Problems on a computed binder for Glr4293

The face of the target covered here has three kinds of ground: a stretch of strand where tryptophans sit beside acidic residues, a loop rich in histidine, and a helix that offers leucines along with an arginine. The target is the Glr4293 protein from Gloeobacter, and the binder is a small helical protein of 87 residues. Every structure and every outcome below is a computed prediction; nothing has been measured.

Target sequence: MQYLAVAYTRDIPAGRVYPVLVGGRELILVRDGQDNVYALDGLCPHRHLPLAGAEVWKGVLECPWHHFQYDVRTGENLYPRRVYPAQLAARLGDHVRPLRIYPVRTVDEQIQVGMPEAGGTPRFP

Starting binder sequence: PLAFLFSPEFMEIILEGDPRFNLLYKARGRAVLLYVQNPKKKEDRIELIDSIIKILEEMIKDPEIPEEYRELAKEMKKEAEELRKKQ

Modelled complex:
């Protein structure tokens, strides 16, 4: 695990995502009302489109393209995965997989994101 | 009505991702926050309802949206306005 400095807390606007490139990966940062910062994948699994421009409302991240919703703390797909009965939701398949979350620490208002070291976990498609 | 936003038919539309329906996708997201997350504070519920109404107003005046969906948006708007009164 290697922590990389990516931003300062003041750089992250409330209610919106802050896109960053960390170790060649597109990520987003989200700041809640208590200045907790979360780091998640920056591409929506539905169509692999950027989450830049996503809105955040009370811990719920909304993709700007098709408005899939994710829990910023866990990355879980809250919509549409959690809305339909299980048999119908199963048809959604990989489109509703959770966003990967990354460890975050703050040192003197500098936000650092924990990334797997080179030669660690393989990238998935 | 708003119930269409939760239907299996609309789920298929979402999966196809047709950009003509982008405003409906957005309205659906706000309806999910309202009905599924069910915020406890009245002002939060009003905020979501007002967002839904604004999106529907944009749909009603957008000529690129097929007429049947613009008419549906008018009905959904009336329903959302009644819901707002009950908060």
């Amino acid at each position: 695990m290697q922590y990389l400095a990516v931003a300062y807390t003041r750089d992250i606007p409330a209610g919106r995502v802050y896109p960053v490139l960390v170790g060649g990966r597109e990520l987003i940062l989200v700041r809640d009302g208590q200045d907790n910062v979360y780091a998640l994948d920056g591409l929506c699994p539905h169509r692999h489109l950027p989450l830049a421009g996503a809105e955040v409302w009370k811990g719920v991240l909304e993709c700007p393209w098709h408005h899939f919703q994710y829990d910023v703390r866990t990355g879980e797909n809250l919509y549409p995965r959690r809305v339909y009965p299980a048999q119908l939701a199963a048809r959604l398949g990989d489109h509703v997989r959770p966003l990967r979350i990354y460890p975050v620490r703050t040192v003197d208002e500098q936000i650092q994101v924990g990334m797997p070291e080179a030669g660690g976990t393989p990238r998935f498609p | 009505p708003l119930a269409f936003l939760f239907s299996p038919e609309f789920m298929e539309i979402i999966l196809e991702g047709d950009p003509r329906f982008n405003l409906l996708y957005k309205a659906r997201g706000r309806a999910v926050l309202l009905y599924v997350q069910n915020p406890k504070k009245k002002e939060d519920r009003i905020e979501l309802i007002d967002s839904i109404i604004k999106i529907l107003e944009e749909m009603i005046k957008d000529p690129e949206i097929p007429e049947e969906y613009r008419e549906l948006a008018k009905e959904m708007k009336k329903e959302a306005e009644e819901l707002r009164k009950k908060q």

In the starting model, three binder helices do most of the work. On helix 2, P8, M11, I14 and L15 lie against target residues that include F68, Y79, L88 and L92, while E12 pairs with the target's R91. On helix 3, R30 forms salt bridges with the target's E55 and E62, L33 packs against W57 and V60, and Y25 rests on H66 and H67. On helix 4, D44 and L48 meet W57, and D44 also pairs with K58. Each mutation below is made on the running best, which at first is this starting design.

Problem: Trial 1 makes the mutation E16R on helix 2, swapping an acid for a base. How does predicted affinity respond?

Solution: It stays about level, and the starting design remains the running best. E16 touches the target through its backbone, which hydrogen-bonds to the target's R47, and R16 keeps that bond. The side chain probably matters little because the contact does not depend on it.

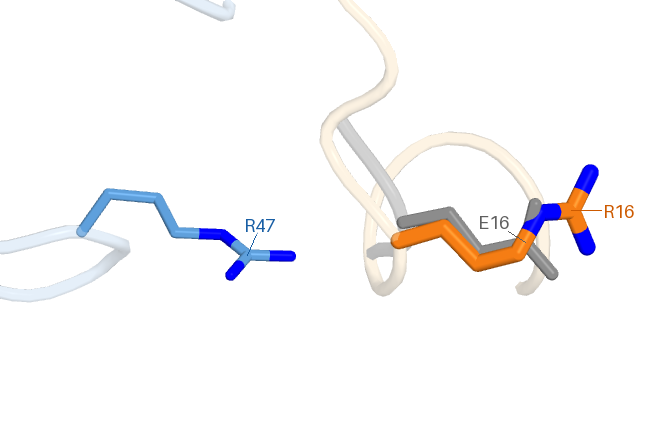
Close-up of E16R with the target's R47; the old side chain is gray, the new one orange and the target's residues blue. These views use one predicted model apiece and draw its polar contacts as dashes; a bond that most other predictions lack is treated as absent in the text.

Problem: Trial 2 makes the mutation D44R on helix 4, another acid turned into a base. Does this position respond like the last?

Solution: No. D44R is expected to be a much weaker binder, and it is not carried forward. D44 packs on the target's W57 and K58 and forms a salt bridge with K58. With arginine the model settles on no trustworthy arrangement, so the new contacts cannot be read. A likely reason for the fall is that a positive charge replaces the partner of a positive lysine.

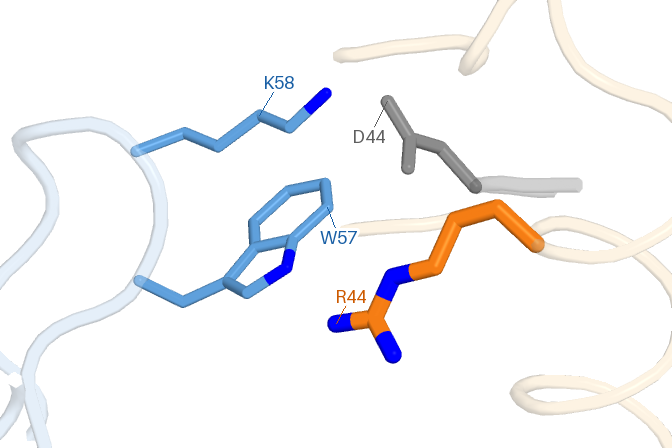
Close-up of D44R with the target's W57 and K58.

Problem: Trial 3 makes the mutation R30K on helix 3, keeping the charge but changing the side chain that carries it. Is that enough?

Solution: Predicted affinity is essentially unchanged, and the running best stands. R30 bridges both E55 and E62 on the target, while K30 keeps only the bridge to E55. Some hydrogen bonds elsewhere shift as well. The retained positive charge, facing acidic residues, probably accounts for the tolerance.

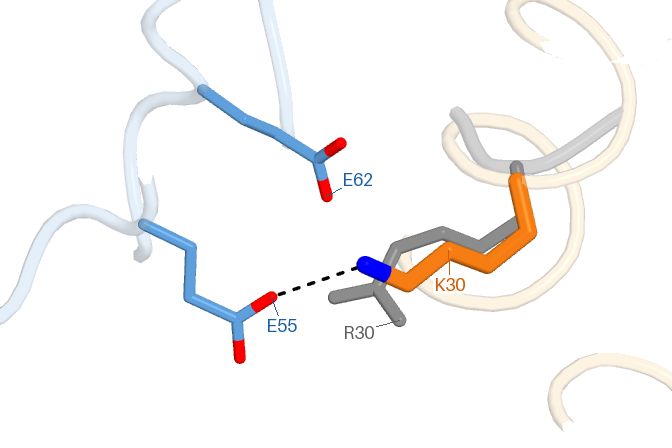
Close-up of R30K with the target's E55 and E62.

Problem: Trial 4 makes the mutation E12I on helix 2, trading a charged side chain for an oily one. What becomes of binding?

Solution: No real change is predicted, so the starting design is kept. E12 forms a salt bridge with the target's R91, and I12 has only slight contact with that residue. The inference is that this salt bridge contributes little to the predicted binding.

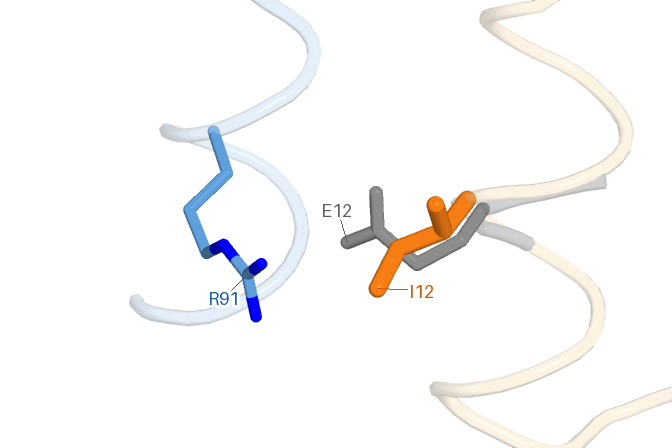
Close-up of E12I with the target's R91.

Problem: Trial 5 returns to helix 3 with the mutation R30H. Can histidine stand in for arginine?

Solution: R30H is expected to be a weaker binder, and it is set aside. Both salt bridges, to the target's E55 and E62, disappear, leaving H30 with marginal contact to E62 and Q69. Histidine is shorter than arginine and often uncharged, so it probably answers the two acids poorly, where lysine still could.

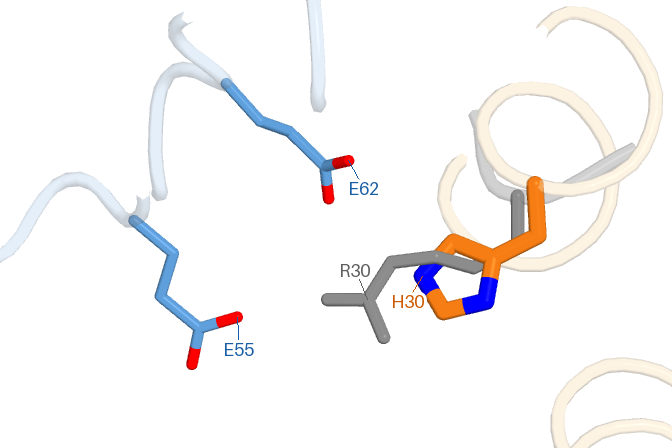
Close-up of R30H with the target's E55 and E62.

Problem: Trial 6 makes the mutation P8R at helix 2, putting a long charged side chain in place of a compact one. Does the interface object?

Solution: Hardly; predicted affinity holds steady and the running best does not change. P8 packs on the target's L88, and R8 still does. The new arginine also lies near the target's R91, a pairing of like charges that would normally be unfavorable, but any cost seems small here.

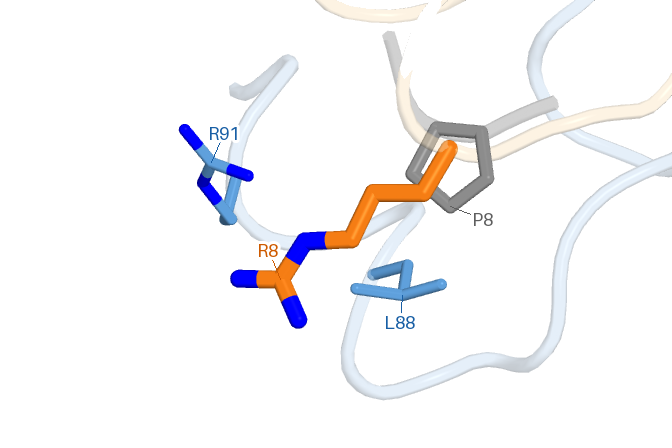
Close-up of P8R with the target's L88 and R91.

Problem: Trial 7 makes the mutation E12D on helix 2, which shortens the side chain and keeps its charge. What follows?

Solution: Predicted affinity is again about the same, and the mutation is not adopted. D12 preserves the salt bridge with the target's R91, and the backbone of I14 gains a hydrogen bond to H46. Since isoleucine at position 12 also came out level, the position appears tolerant whether or not the bridge is present.

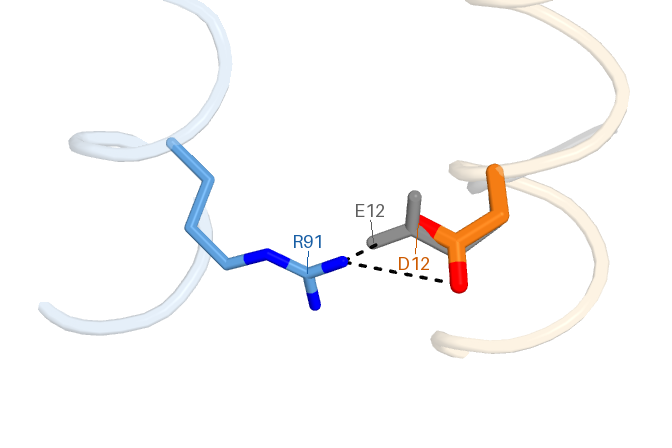
Close-up of E12D with the target's R91.

Problem: Trial 8 makes the mutation D44F on helix 4, placing a large aromatic ring near the target's tryptophan. Does the ring make up for the lost acid?

Solution: It does not: predicted affinity falls, and D44 stays. The original residue packs on W57 and K58 and pairs with K58. No reliable arrangement emerges for F44, so its contacts are unknown. Phenylalanine has no charge to offer K58, which probably explains at least part of the loss.

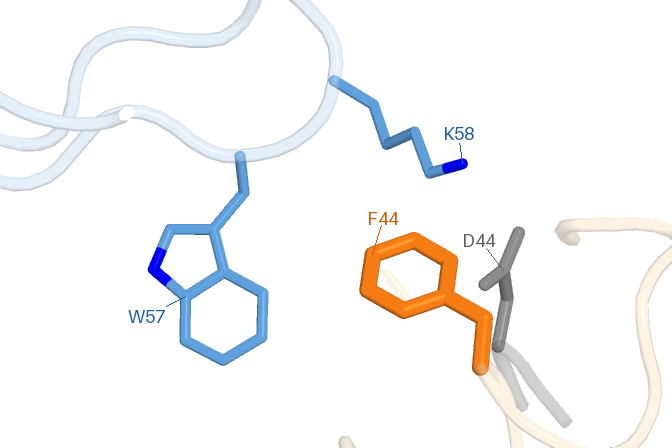
Close-up of D44F with the target's W57 and K58.

Problem: Trial 9 makes the mutation E47M on helix 4, exchanging an acid for a flexible oily side chain. Is that a better match for the surface nearby?

Solution: Predicted affinity barely moves, so the running best remains as it was. E47 only grazes the target's W57, whereas M47 packs against it. Hydrogen bonds elsewhere are both gained and lost, with N22 giving up its bond to H67. The added oily contact seems to bring no net benefit.

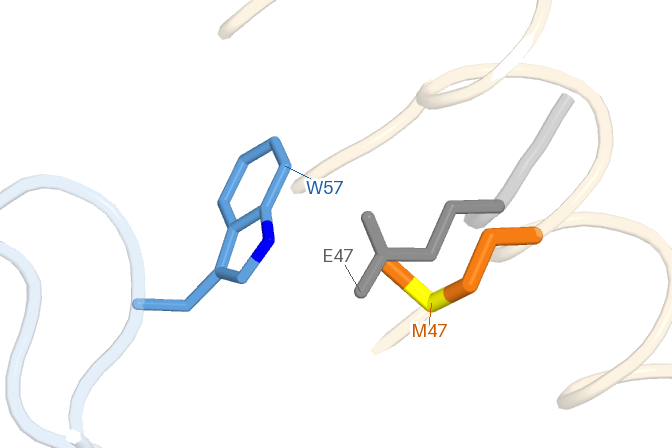
Close-up of E47M with the target's W57.

Problem: Trial 10 makes the mutation R30Y on helix 3. Will a large polar aromatic serve where arginine sits?

Solution: R30Y is expected to be a weaker binder and is dropped. R30's bridges to the target's E55 and E62 have no equivalent that can be read, because the model gives no dependable arrangement for Y30. Tyrosine is normally uncharged, so the loss probably has the same source as with histidine: nothing positive faces the acids.

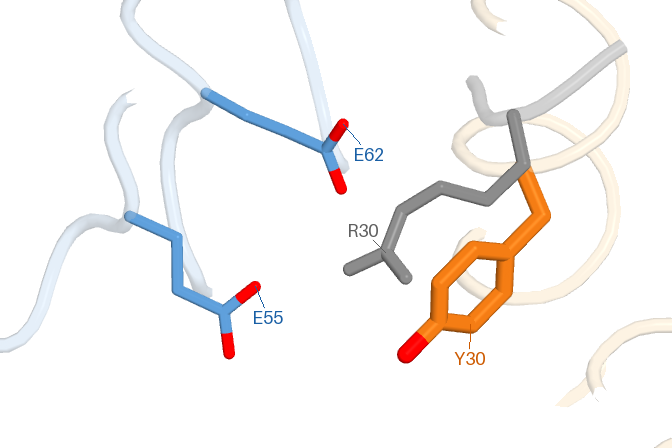
Close-up of R30Y with the target's E55 and E62.

Problem: Trial 11 makes the mutation D44Q on helix 4, keeping a polar side chain but removing its charge. Is polarity sufficient?

Solution: Apparently not, since predicted affinity drops and D44 is retained. Q44 has only faint contact with the target's W57 and K58, and the salt bridge to K58 is gone. N22 also loses its hydrogen bond to H67. The negative charge itself is probably what the position needs.

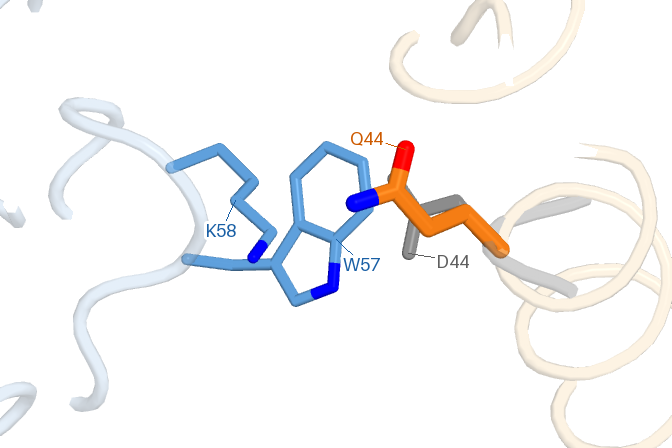
Close-up of D44Q with the target's W57 and K58.

Problem: Trial 12 makes the mutation L15G on helix 2, removing an entire oily side chain. What is the effect?

Solution: Predicted affinity rises by a large margin, and L15G becomes the running best. This is surprising, because L15 packs on the target's L92 and H95 and its backbone bonds to R47, while G15 has little contact beyond a light touch on H46 and R47. Elsewhere, M11's backbone gains a bond to Y84, R28 bonds to Y79 and E47 packs on W57, but P8 and M11 lose their packing on L88. These mixed changes do not clearly explain so large a gain.

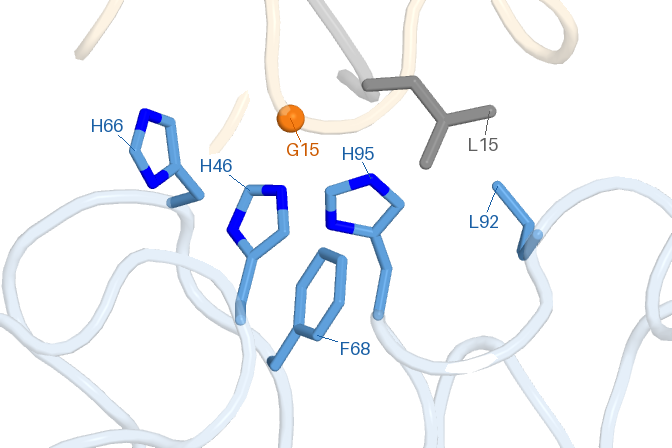
Close-up of L15G with the target's H46, H66, F68, L92 and H95.

Problem: Trial 13 builds on L15G with the mutation K26R on helix 3, one positive side chain for another. Does it matter which?

Solution: It matters greatly: K26R is expected to be a far weaker binder, and K26 is kept. Yet R26 still forms a salt bridge with the target's E55 and packs on H67, just as K26 does. The visible losses are elsewhere, in M11's backbone bond to Y84 and N22's bonds to W65 and H67. Why the swap should cause them is not evident from the contacts.

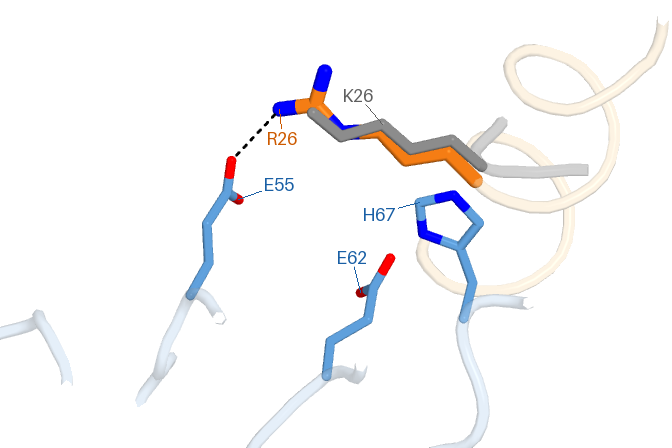
Close-up of K26R with the target's E55, E62 and H67.

Problem: Trial 14, also on the L15G design, makes the mutation I14R on helix 2. Can this position take a charge?

Solution: Predicted affinity falls, and I14 stays. In the running best, I14 packs among the target's F68, P80, Y84 and L92; R14 has only a glancing contact with H66. A charged side chain is probably a poor replacement for an oily one on such a largely oily patch.

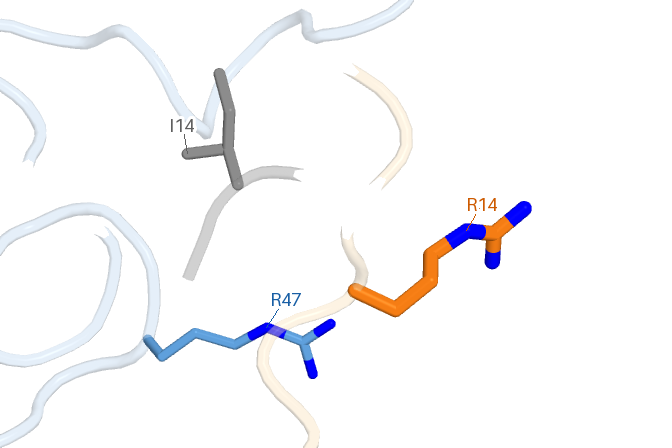
Close-up of I14R with the target's R47, the old binder laid onto the new pose.

Problem: Trial 15 repeats the mutation D44Q, this time on the L15G design. Does the new background alter the verdict?

Solution: The verdict is harsher, with a much weaker binder expected, and D44 remains. Q44 loses the salt bridge to the target's K58 and the packing on W57. M11 gains contacts with L88 and L92, but they do not rescue the design. Loss of the negative charge is again the likely cause.

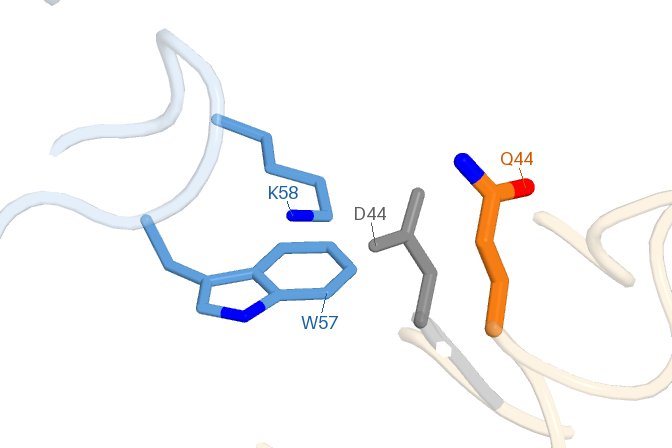
Close-up of D44Q on the L15G design with the target's W57 and K58.

Problem: Trial 16 makes the mutation R28G on helix 3 of the L15G design, stripping away a long charged side chain. What happens?

Solution: Predicted affinity rises, and the design with L15G and R28G is the new running best. R28's hydrogen bond to the target's Y79 is lost, and so is K26's salt bridge with E55. In return, F6 packs on V83, P8 packs on L88 and L5's backbone bonds to Y84. The regained oily contacts may outweigh the lost polar ones, though that is only an inference.

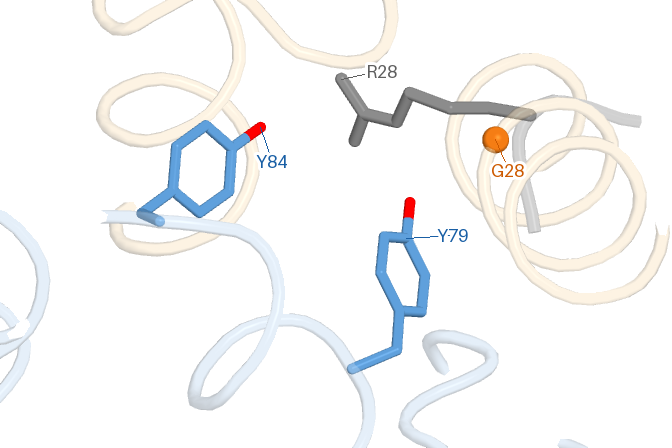
Close-up of R28G with the target's Y79 and Y84.

Problem: Trial 17 adds the mutation V32F on helix 3 to that design, enlarging an oily side chain. Is there room for it to help?

Solution: There seems to be, as V32F is expected to be a stronger binder and is carried forward. V32 packs on the target's Y79 and V83; F32 reaches L78 and R82 as well. The larger aromatic surface probably covers more of this patch, even though L5's backbone bond to Y84 and I14's packing on Y79 are lost.

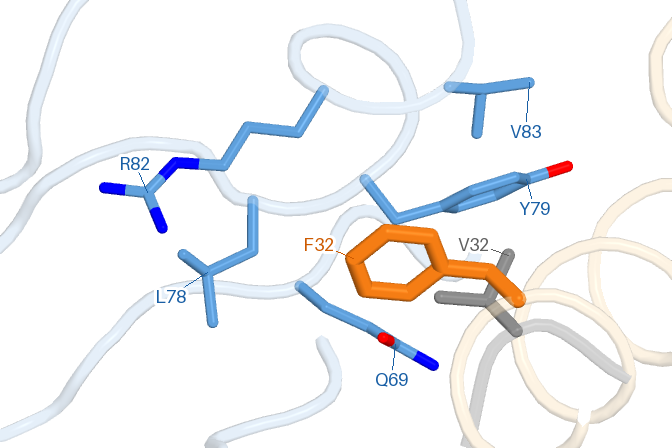
Close-up of V32F with the target's Q69, L78, Y79, R82 and V83.

Problem: Trial 18 returns to helix 2 with the mutation G15H, made on the design carrying L15G, R28G and V32F. Does refilling the position change anything?

Solution: Predicted affinity is about the same, so G15 is kept. H15 packs on the target's L92 and H95, which G15 only brushes. Regaining those contacts brings no clear benefit, so they are probably not what decides the outcome at this position.

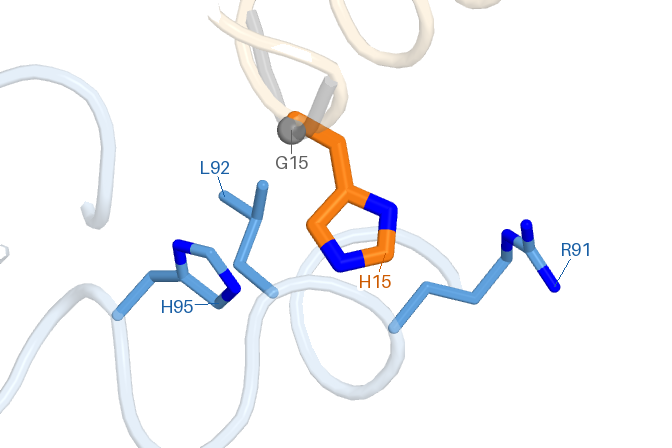
Close-up of G15H with the target's R91, L92 and H95.

The overall best is therefore the starting design with L15G, R28G and V32F, and it is predicted to bind far more strongly than the start.

Final binder sequence: PLAFLFSPEFMEIIGEGDPRFNLLYKAGGRAFLLYVQNPKKKEDRIELIDSIIKILEEMIKDPEIPEEYRELAKEMKKEAEELRKKQ

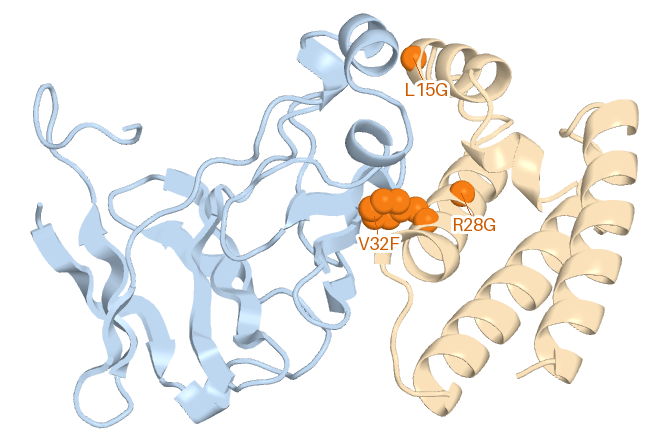
The whole final complex, with the target pale blue, the binder pale orange and the side chains that differ from the start shown as orange spheres.

What does this target want from a binder? The predictions favor an acid at position 44, facing the target's K58 beside W57: arginine, phenylalanine and glutamine all weaken binding there. They favor a full positive charge at position 30, facing E55 and E62, where lysine holds but histidine and tyrosine do not. Position 14 is best left oily against F68 and P80, judging by the one charged replacement tried, and position 32 gains from a large aromatic near Y79 and V83.

Other lessons are less certain. Glycine beats leucine at position 15, but histidine later matches glycine, so small size alone is not the rule. Glycine beats arginine at position 28, with no other residue tried. Lysine is strongly preferred to arginine at position 26, for reasons the contacts leave open. Positions 8, 12, 16 and 47 tolerate the changes tried in the starting design. F6, M11, L33, P39 and L48 supply oily contacts in the final model, but none was mutated, so their importance is untested. The main things to avoid are losing the acid at 44, losing the positive charge at 30 and putting a charge at 14.